Fitting an antibody Fv to the helical surface of an Hpt domain

The site on this Hpt domain-containing protein from Mesorhizobium posed a problem of mixed chemistry. Its helices presented aliphatic side chains among acids, bases and serines, so an antibody had to cover nonpolar surface while accommodating the charges and hydrogen-bonding groups beside it.

Target: MISDPWNQIRKRFVERCRGDLHRLRESRSSGAYRDSAETLSVLVAIAHSLAGAGGTLGFPEISSRAVELESLLIEGKIDDRTSAALDQLIQAVETVSDRSD

Starting Fv: VH: DVQLQESGPSLVKPSQTLSLTCSVTGDSPNRGFWSWIRKFPGNRLEYMGYVRGKDKPYYNPSLKSRISITRDTSKNQYYLDLNSVTTEDTATYYCANFLRGYWGQGTLVTVSA VL: DIVLTQSPATLSVTPGNSVSLSCRASQSVEDLLHWYQQKSHESPRLLIKYASSRASGIPSRFRGRGRGTRFRLSINSVETEDFGMYFCQQLYSDVFTFGGGTKLEIK

This is the structural model for those sequences.
Amino acid sequence: MISDPWNQIRKRFVERCRGDLHRLRESRSSGAYRDSAETLSVLVAIAHSLAGAGGTLGFPEISSRAVELESLLIEGKIDDRTSAALDQLIQAVETVSDRSD
Amino acid sequence: DVQLQESGPSLVKPSQTLSLTCSVTGDSPNRGFWSWIRKFPGNRLEYMGYVRGKDKPYYNPSLKSRISITRDTSKNQYYLDLNSVTTEDTATYYCANFLRGYWGQGTLVTVSA
Amino acid sequence: DIVLTQSPATLSVTPGNSVSLSCRASQSVEDLLHWYQQKSHESPRLLIKYASSRASGIPSRFRGRGRGTRFRLSINSVETEDFGMYFCQQLYSDVFTFGGGTKLEIK
């Protein structure tokens, strides 16, 4: 039986999601991305990475929520829509992170 | 489309304050991160700092308390003040939008007696 | 401060050939690295964001790769309009430092 290389890539993505979940929750709790460019920069980079990898690896809910959050952050729209988009991404990432449990 | 344009003096004497204006069109300096960056002779770039929508600025520690970045939303402008300049502050100064990657044209400021 | 070291300082190339430019960070910046092009008497132009994503309107001959501390910008089949300065910038930590630049010039 030949090992499925896509399955290994998906497993690494799920592990990355557990680390990203911690960082997303921290960002949501602190709200520092509203006032700190370095914290915002990291949040945008997480969203950008999840948007690309999620779509490629068959996690469309993560991808769509990540695209929405990234767009709002880059446009400088730091309001309740941004908080809601971050909550939606956290929920999508939580769902994937719990699959191995 | 966002456009940024620097204006101010091209020559400043040592110990004076260097004051520059960035005029913004196509967006408002009320939201997002609005930066100053300078390029020294020899092509070294230095990020100087930013101001954001709630007027909470960040300043590069290398500039200590010499720097102030402020905004006037009624004029769609933001500003750089750099106090107590020396000849080592001679550089081309750029205003920029942090996340959108837009840069102004740049203005050369020479500090000379 | 995170130091970005670009090499080579100058790269001479005949149009049509391909080149690779290096940017090395003193500590991990994850993928938070941008590449800029600056031609004489122009403002910097964003080429690559987040190590590998081309900015809007950037030709596909520009490709970025890397993560952590080692990053490369490749230009396949260099065109005459590509000559100028190239800078990397990290956006991982405040000060948002730049590399010293690579000058791409005609051989």

All structures and binding effects were computed, not measured. HC and LC mark the antibody's heavy and light chains, residues without either label belong to the target, and numbering is sequential along each chain.

In the starting model, HC Phe33, HC Tyr50, HC Phe98 and LC Phe96 gathered around Ala37. Further along the target, LC Leu32 and LC Tyr50 covered the stretch from Ser41 to His48, while LC Glu30 formed a salt bridge with Arg23.

When HC p.Leu99Ile was applied, predicted binding weakened sharply. The CDR-H3 leucine had rested on Leu40, and isoleucine kept that contact while also reaching Ile74. The contacts did not explain the loss, although branching next to the backbone may have suited the loop poorly.

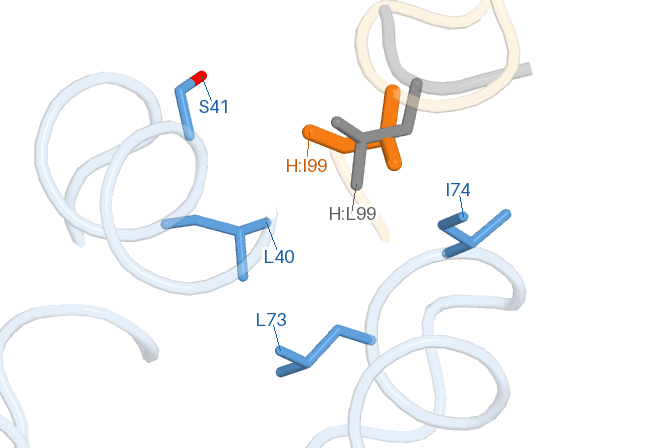
HC p.Leu99Ile is shown with the old side chain in gray, the new one in orange, and target residues Leu40, Ser41, Leu73 and Ile74 in blue. Only one of the repeated predictions is pictured each time, with dashes for its possible hydrogen bonds; the description keeps to bonds found in a majority of the models.

LC p.Ser93Asn was predicted to be strongly unfavorable for binding. This CDR-L3 serine had only grazed Glu38, yet with asparagine the Fv could not be placed reliably. So marginal a contact offered little explanation.

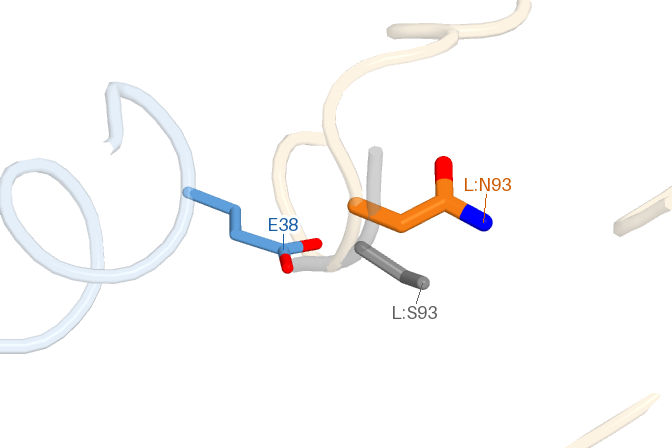
LC p.Ser93Asn is shown beside Glu38.

With LC p.Ser93Pro, the design ranked far below the running best in modelled binding. The light touch on Glu38 gave way to an uncertain binding mode. Proline restricts the backbone and removes its amide hydrogen, which may have disturbed the loop, though that would not account for asparagine.

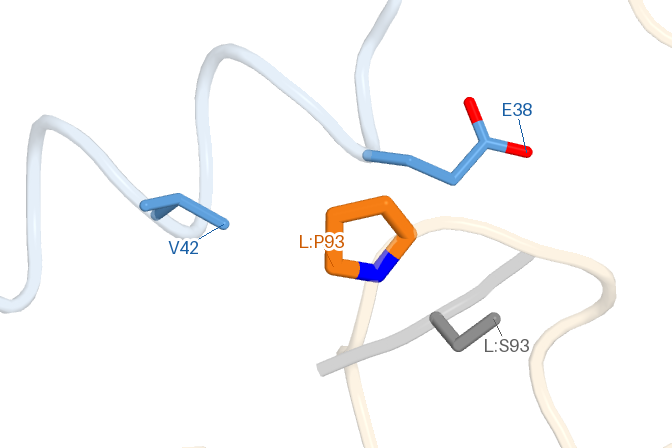
LC p.Ser93Pro is shown with Glu38 and Val42.

The expected effect of HC p.Tyr50Arg on affinity was severely detrimental. In CDR-H2, the tyrosine had lain against Ala37 and hydrogen-bonded to its backbone, whereas the arginine design gave no dependable complex. A flexible cation presumably could not reproduce that pairing of ring and hydroxyl.

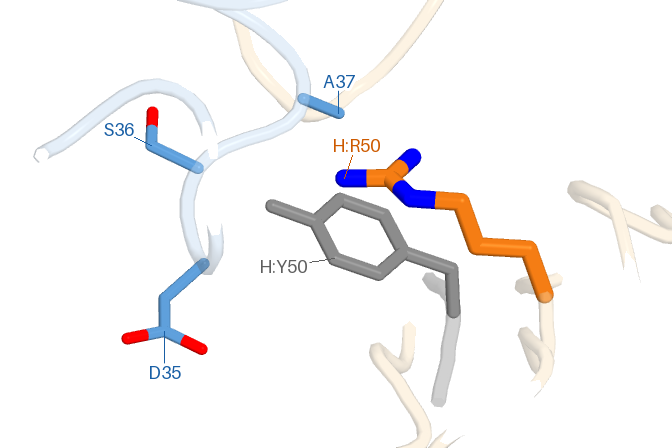
HC p.Tyr50Arg is shown with Asp35, Ser36 and Ala37.

If LC p.Tyr50Asp were made, the prediction ran, binding would be badly compromised. This CDR-L2 ring had covered Val44, Ala45 and His48, and with aspartate the docking became uncertain. A short carboxylate seemed a poor cover for that largely nonpolar patch.

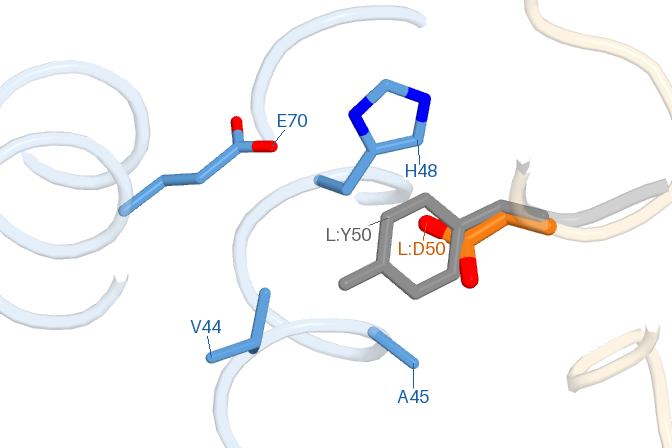
LC p.Tyr50Asp is laid onto the earlier design's pose, with Val44, Ala45, His48 and Glu70.

When LC p.Phe96Tyr was applied, modelled binding became much weaker. The CDR-L3 phenylalanine had sat against Ala37 and Glu38, but no trustworthy arrangement emerged for tyrosine. The added hydroxyl may have lacked either room or a hydrogen-bonding partner.

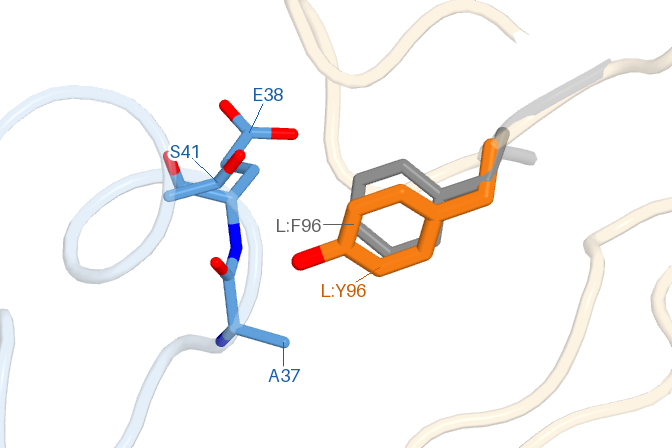
LC p.Phe96Tyr is laid onto the earlier design's pose, with Ala37, Glu38 and Ser41.

HC p.Leu99Lys was computed to be highly unfavorable for binding. Leucine had made a hydrophobic contact with Leu40, while lysine left the complex poorly defined. Burying a charge was probably costly, and the isoleucine result suggested that shape mattered as well.

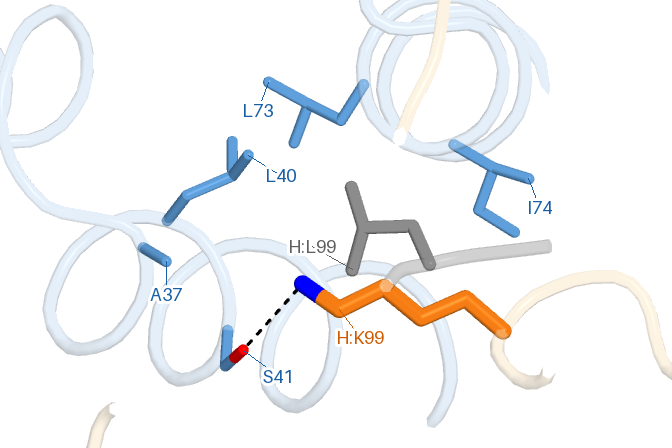
HC p.Leu99Lys is shown with Ala37, Leu40, Ser41, Leu73 and Ile74.

With HC p.Arg52Tyr, the design fell far below the running best as a predicted binder. The CDR-H2 arginine had leaned on Arg34 and Asp35, hydrogen-bonding to the backbone of the first and forming a salt bridge with the second. Tyrosine yielded no reliable placement, perhaps because its rigid ring could not be accommodated.

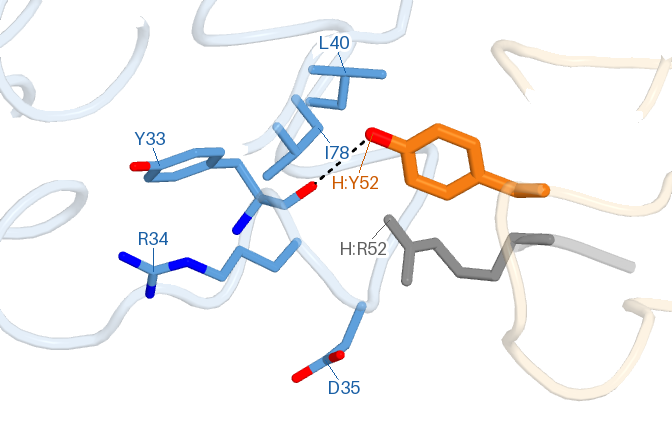
HC p.Arg52Tyr is shown with nearby residues including Tyr33, Arg34 and Asp35.

The expected effect of HC p.Arg52Ser on affinity was beneficial. Serine gave up both the salt bridge and the hydrogen bond, and merely brushed Arg34 and Asp35, so the contacts alone did not explain the gain. Read alongside tyrosine, it suggested that less bulk suited this position. This design displaced the starting Fv as the running best.

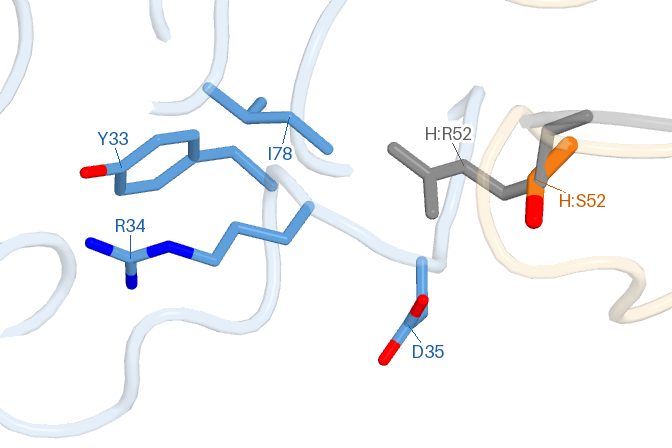
HC p.Arg52Ser is shown with Tyr33, Arg34, Asp35 and Ile78.

If LC p.Asp94Asn were added, the model indicated, binding would improve. The CDR-L3 aspartate had touched Glu38 and made a backbone hydrogen bond to it, but had brought two negative charges together. Asparagine kept the packing, though not the hydrogen bond in this model, and probably helped by removing the repulsion. HC Phe33 and HC Lys54 also gained contact with Arg34. The replacement was carried forward with HC Ser52.

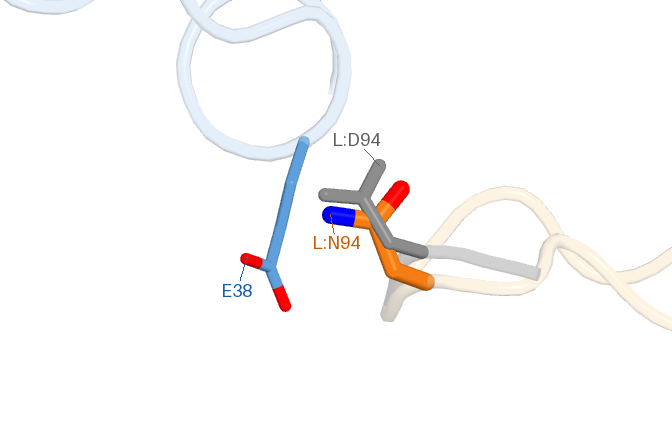
LC p.Asp94Asn is shown beside Glu38.

When HC p.Tyr50Phe was applied, computed binding dropped steeply. Tyrosine had been lying against Ser36 and Ala37, still bonded to the Ala37 backbone, and phenylalanine produced no credible complex. Since only the hydroxyl was removed, that hydrogen bond appeared important, consistent with the arginine result.

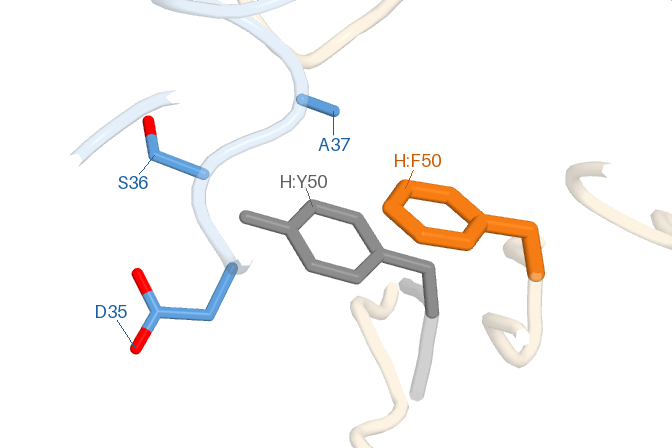
HC p.Tyr50Phe is shown with Asp35, Ser36 and Ala37.

LC p.Leu32Phe was predicted to be unfavorable for binding. The CDR-L1 leucine had contacted Ser41, Val42 and Ala45, and phenylalanine kept only the last two. HC Ser52 also lost a contact with Asp35, as did HC Lys54 with Arg34, suggesting that the larger ring shifted the whole Fv.

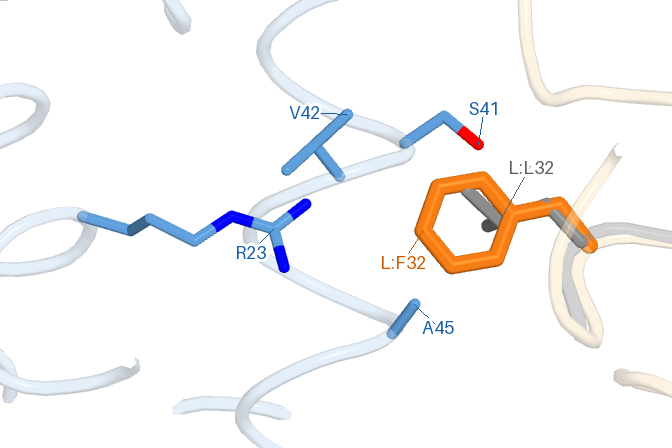
LC p.Leu32Phe is shown with Arg23, Ser41, Val42 and Ala45.

With LC p.Leu32Lys, predicted binding ranked far below that of the running best. Lysine abandoned the leucine's packing and scarcely reached Val42. HC Phe98 came away from Ser41, LC Tyr50 left His48, and the salt bridge from LC Glu30 to Arg23 broke. A charge seemed poorly tolerated against this mostly nonpolar surface.

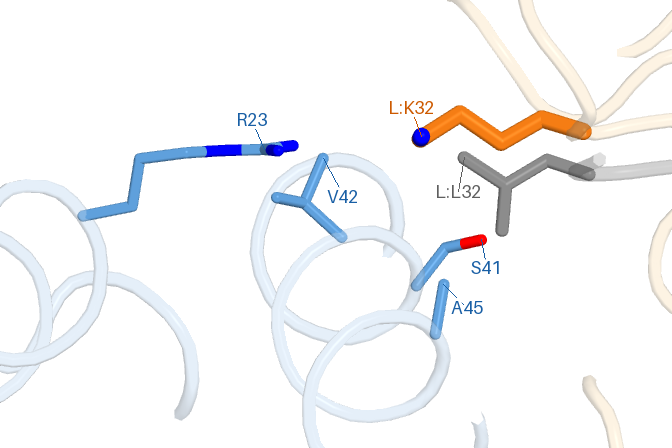
LC p.Leu32Lys is shown with Arg23, Ser41, Val42 and Ala45.

For LC p.Ser93Tyr, essentially no effect on affinity was expected. In the running best, the serine now hydrogen-bonded to Glu38. Tyrosine only skimmed that residue, but LC Tyr92 gained contact with Val42, possibly in compensation. Serine was thus not indispensable here, although asparagine and proline had been tried in a different background. The replacement was not kept.

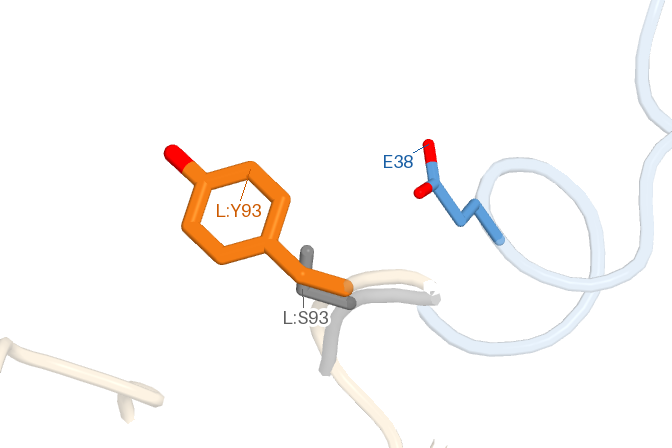
LC p.Ser93Tyr is shown beside Glu38.

If LC p.Tyr50Asp were made in this newer background, binding would be compromised, according to the model. This time the Fv could be placed, but aspartate made no consistent contact where the ring had covered Val44, Ala45 and His48. HC Phe33 also lost Arg34. Both attempts pointed to the value of a broad side chain here.

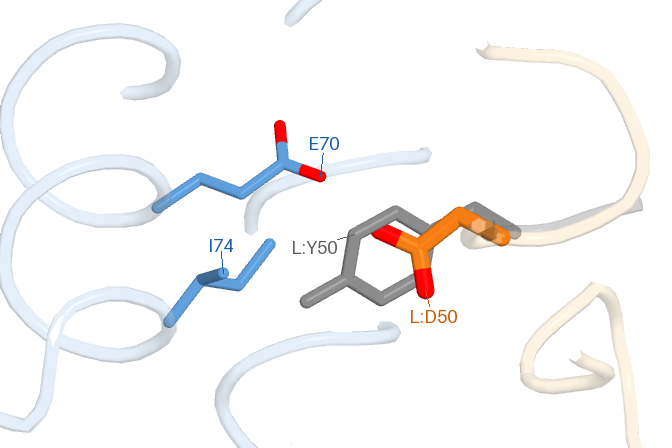
LC p.Tyr50Asp is shown with the old binder laid onto the new pose, near Glu70 and Ile74.

When LC p.Leu32Val was applied, predicted binding strengthened. Where leucine had pressed against Ser41, Val42 and Ala45, valine only lightly met Ser41 and Ala45, and LC Tyr92 took up contact with Val42. Given the phenylalanine and lysine results, a compact nonpolar residue probably let neighboring side chains settle better. This design became the running best.

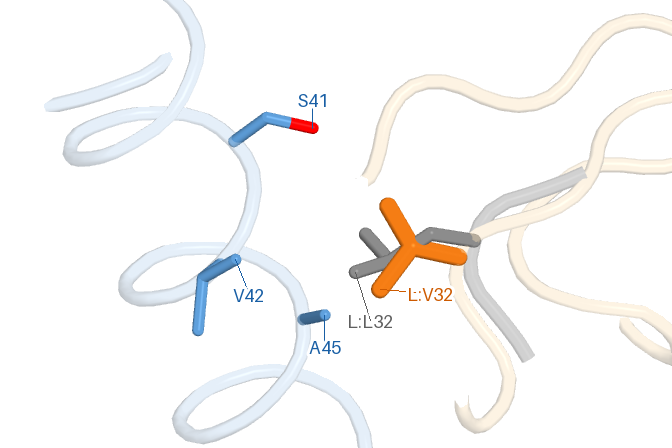
LC p.Leu32Val is shown with Ser41, Val42 and Ala45.

HC p.Lys54Thr was computed to be about neutral for binding. The CDR-H2 lysine had lain against Arg34 despite their like charges, whereas threonine hydrogen-bonded to Asp35. Lost packing may have offset the more agreeable polar arrangement, and lysine was retained.

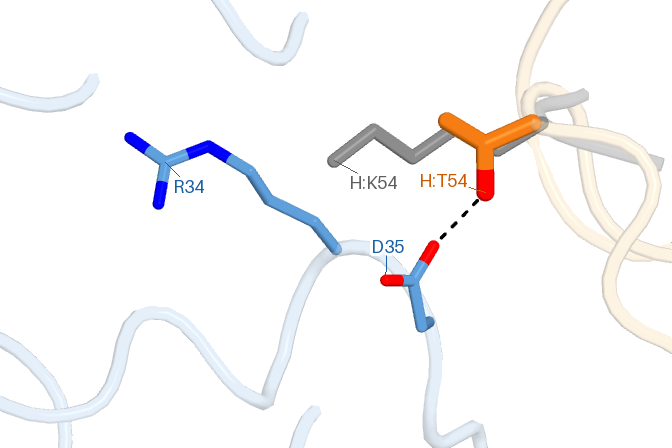
HC p.Lys54Thr is shown with Arg34 and Asp35.

The best design overall combined HC p.Arg52Ser, LC p.Asp94Asn and LC p.Leu32Val. It ranked far above the starting Fv in predicted binding, and its interface was modelled with confidence.

Final Fv: VH: DVQLQESGPSLVKPSQTLSLTCSVTGDSPNRGFWSWIRKFPGNRLEYMGYVSGKDKPYYNPSLKSRISITRDTSKNQYYLDLNSVTTEDTATYYCANFLRGYWGQGTLVTVSA VL: DIVLTQSPATLSVTPGNSVSLSCRASQSVEDVLHWYQQKSHESPRLLIKYASSRASGIPSRFRGRGRGTRFRLSINSVETEDFGMYFCQQLYSNVFTFGGGTKLEIK

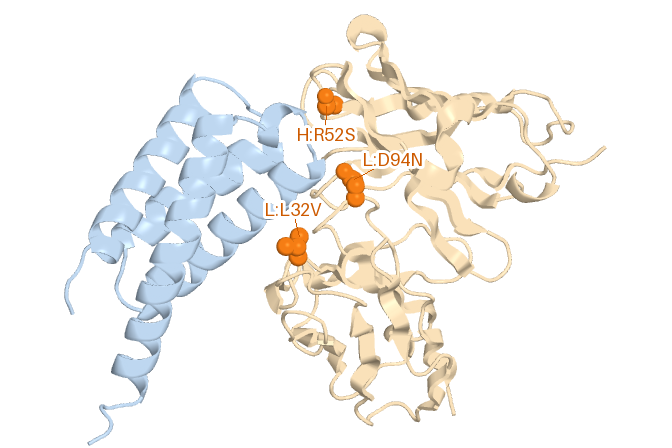
The whole final complex is shown with the target in pale blue, the binder in pale orange, and side chains that differ from the start as orange spheres.

The predictions favored an aromatic core around Ala37, with exacting chemistry: HC Tyr50 with its hydroxyl for the target backbone, and LC Phe96 without one. They also favored leucine at HC 99 against Leu40, and tyrosine at LC 50 across Val44, Ala45 and His48. HC Phe33 and HC Phe98 completed the core, supported by salt bridges from LC Glu30 to Arg23 and from HC Lys56 to Asp35, although none of these was tested by replacement.

Around that core, the predictions favored smaller or uncharged side chains: serine at HC 52, valine at LC 32, and a neutral amide at LC 94 facing Glu38. HC 54 tolerated threonine, and LC 93 tolerated tyrosine in a later design, though neither asparagine nor proline at the start. The choices to avoid were an acid beside Glu38, charged replacements at HC 50, HC 99, LC 32 or LC 50, and bulky rings at HC 52 or LC 32. At those last two positions, the side chain that made less contact than the original gave the better predicted binder.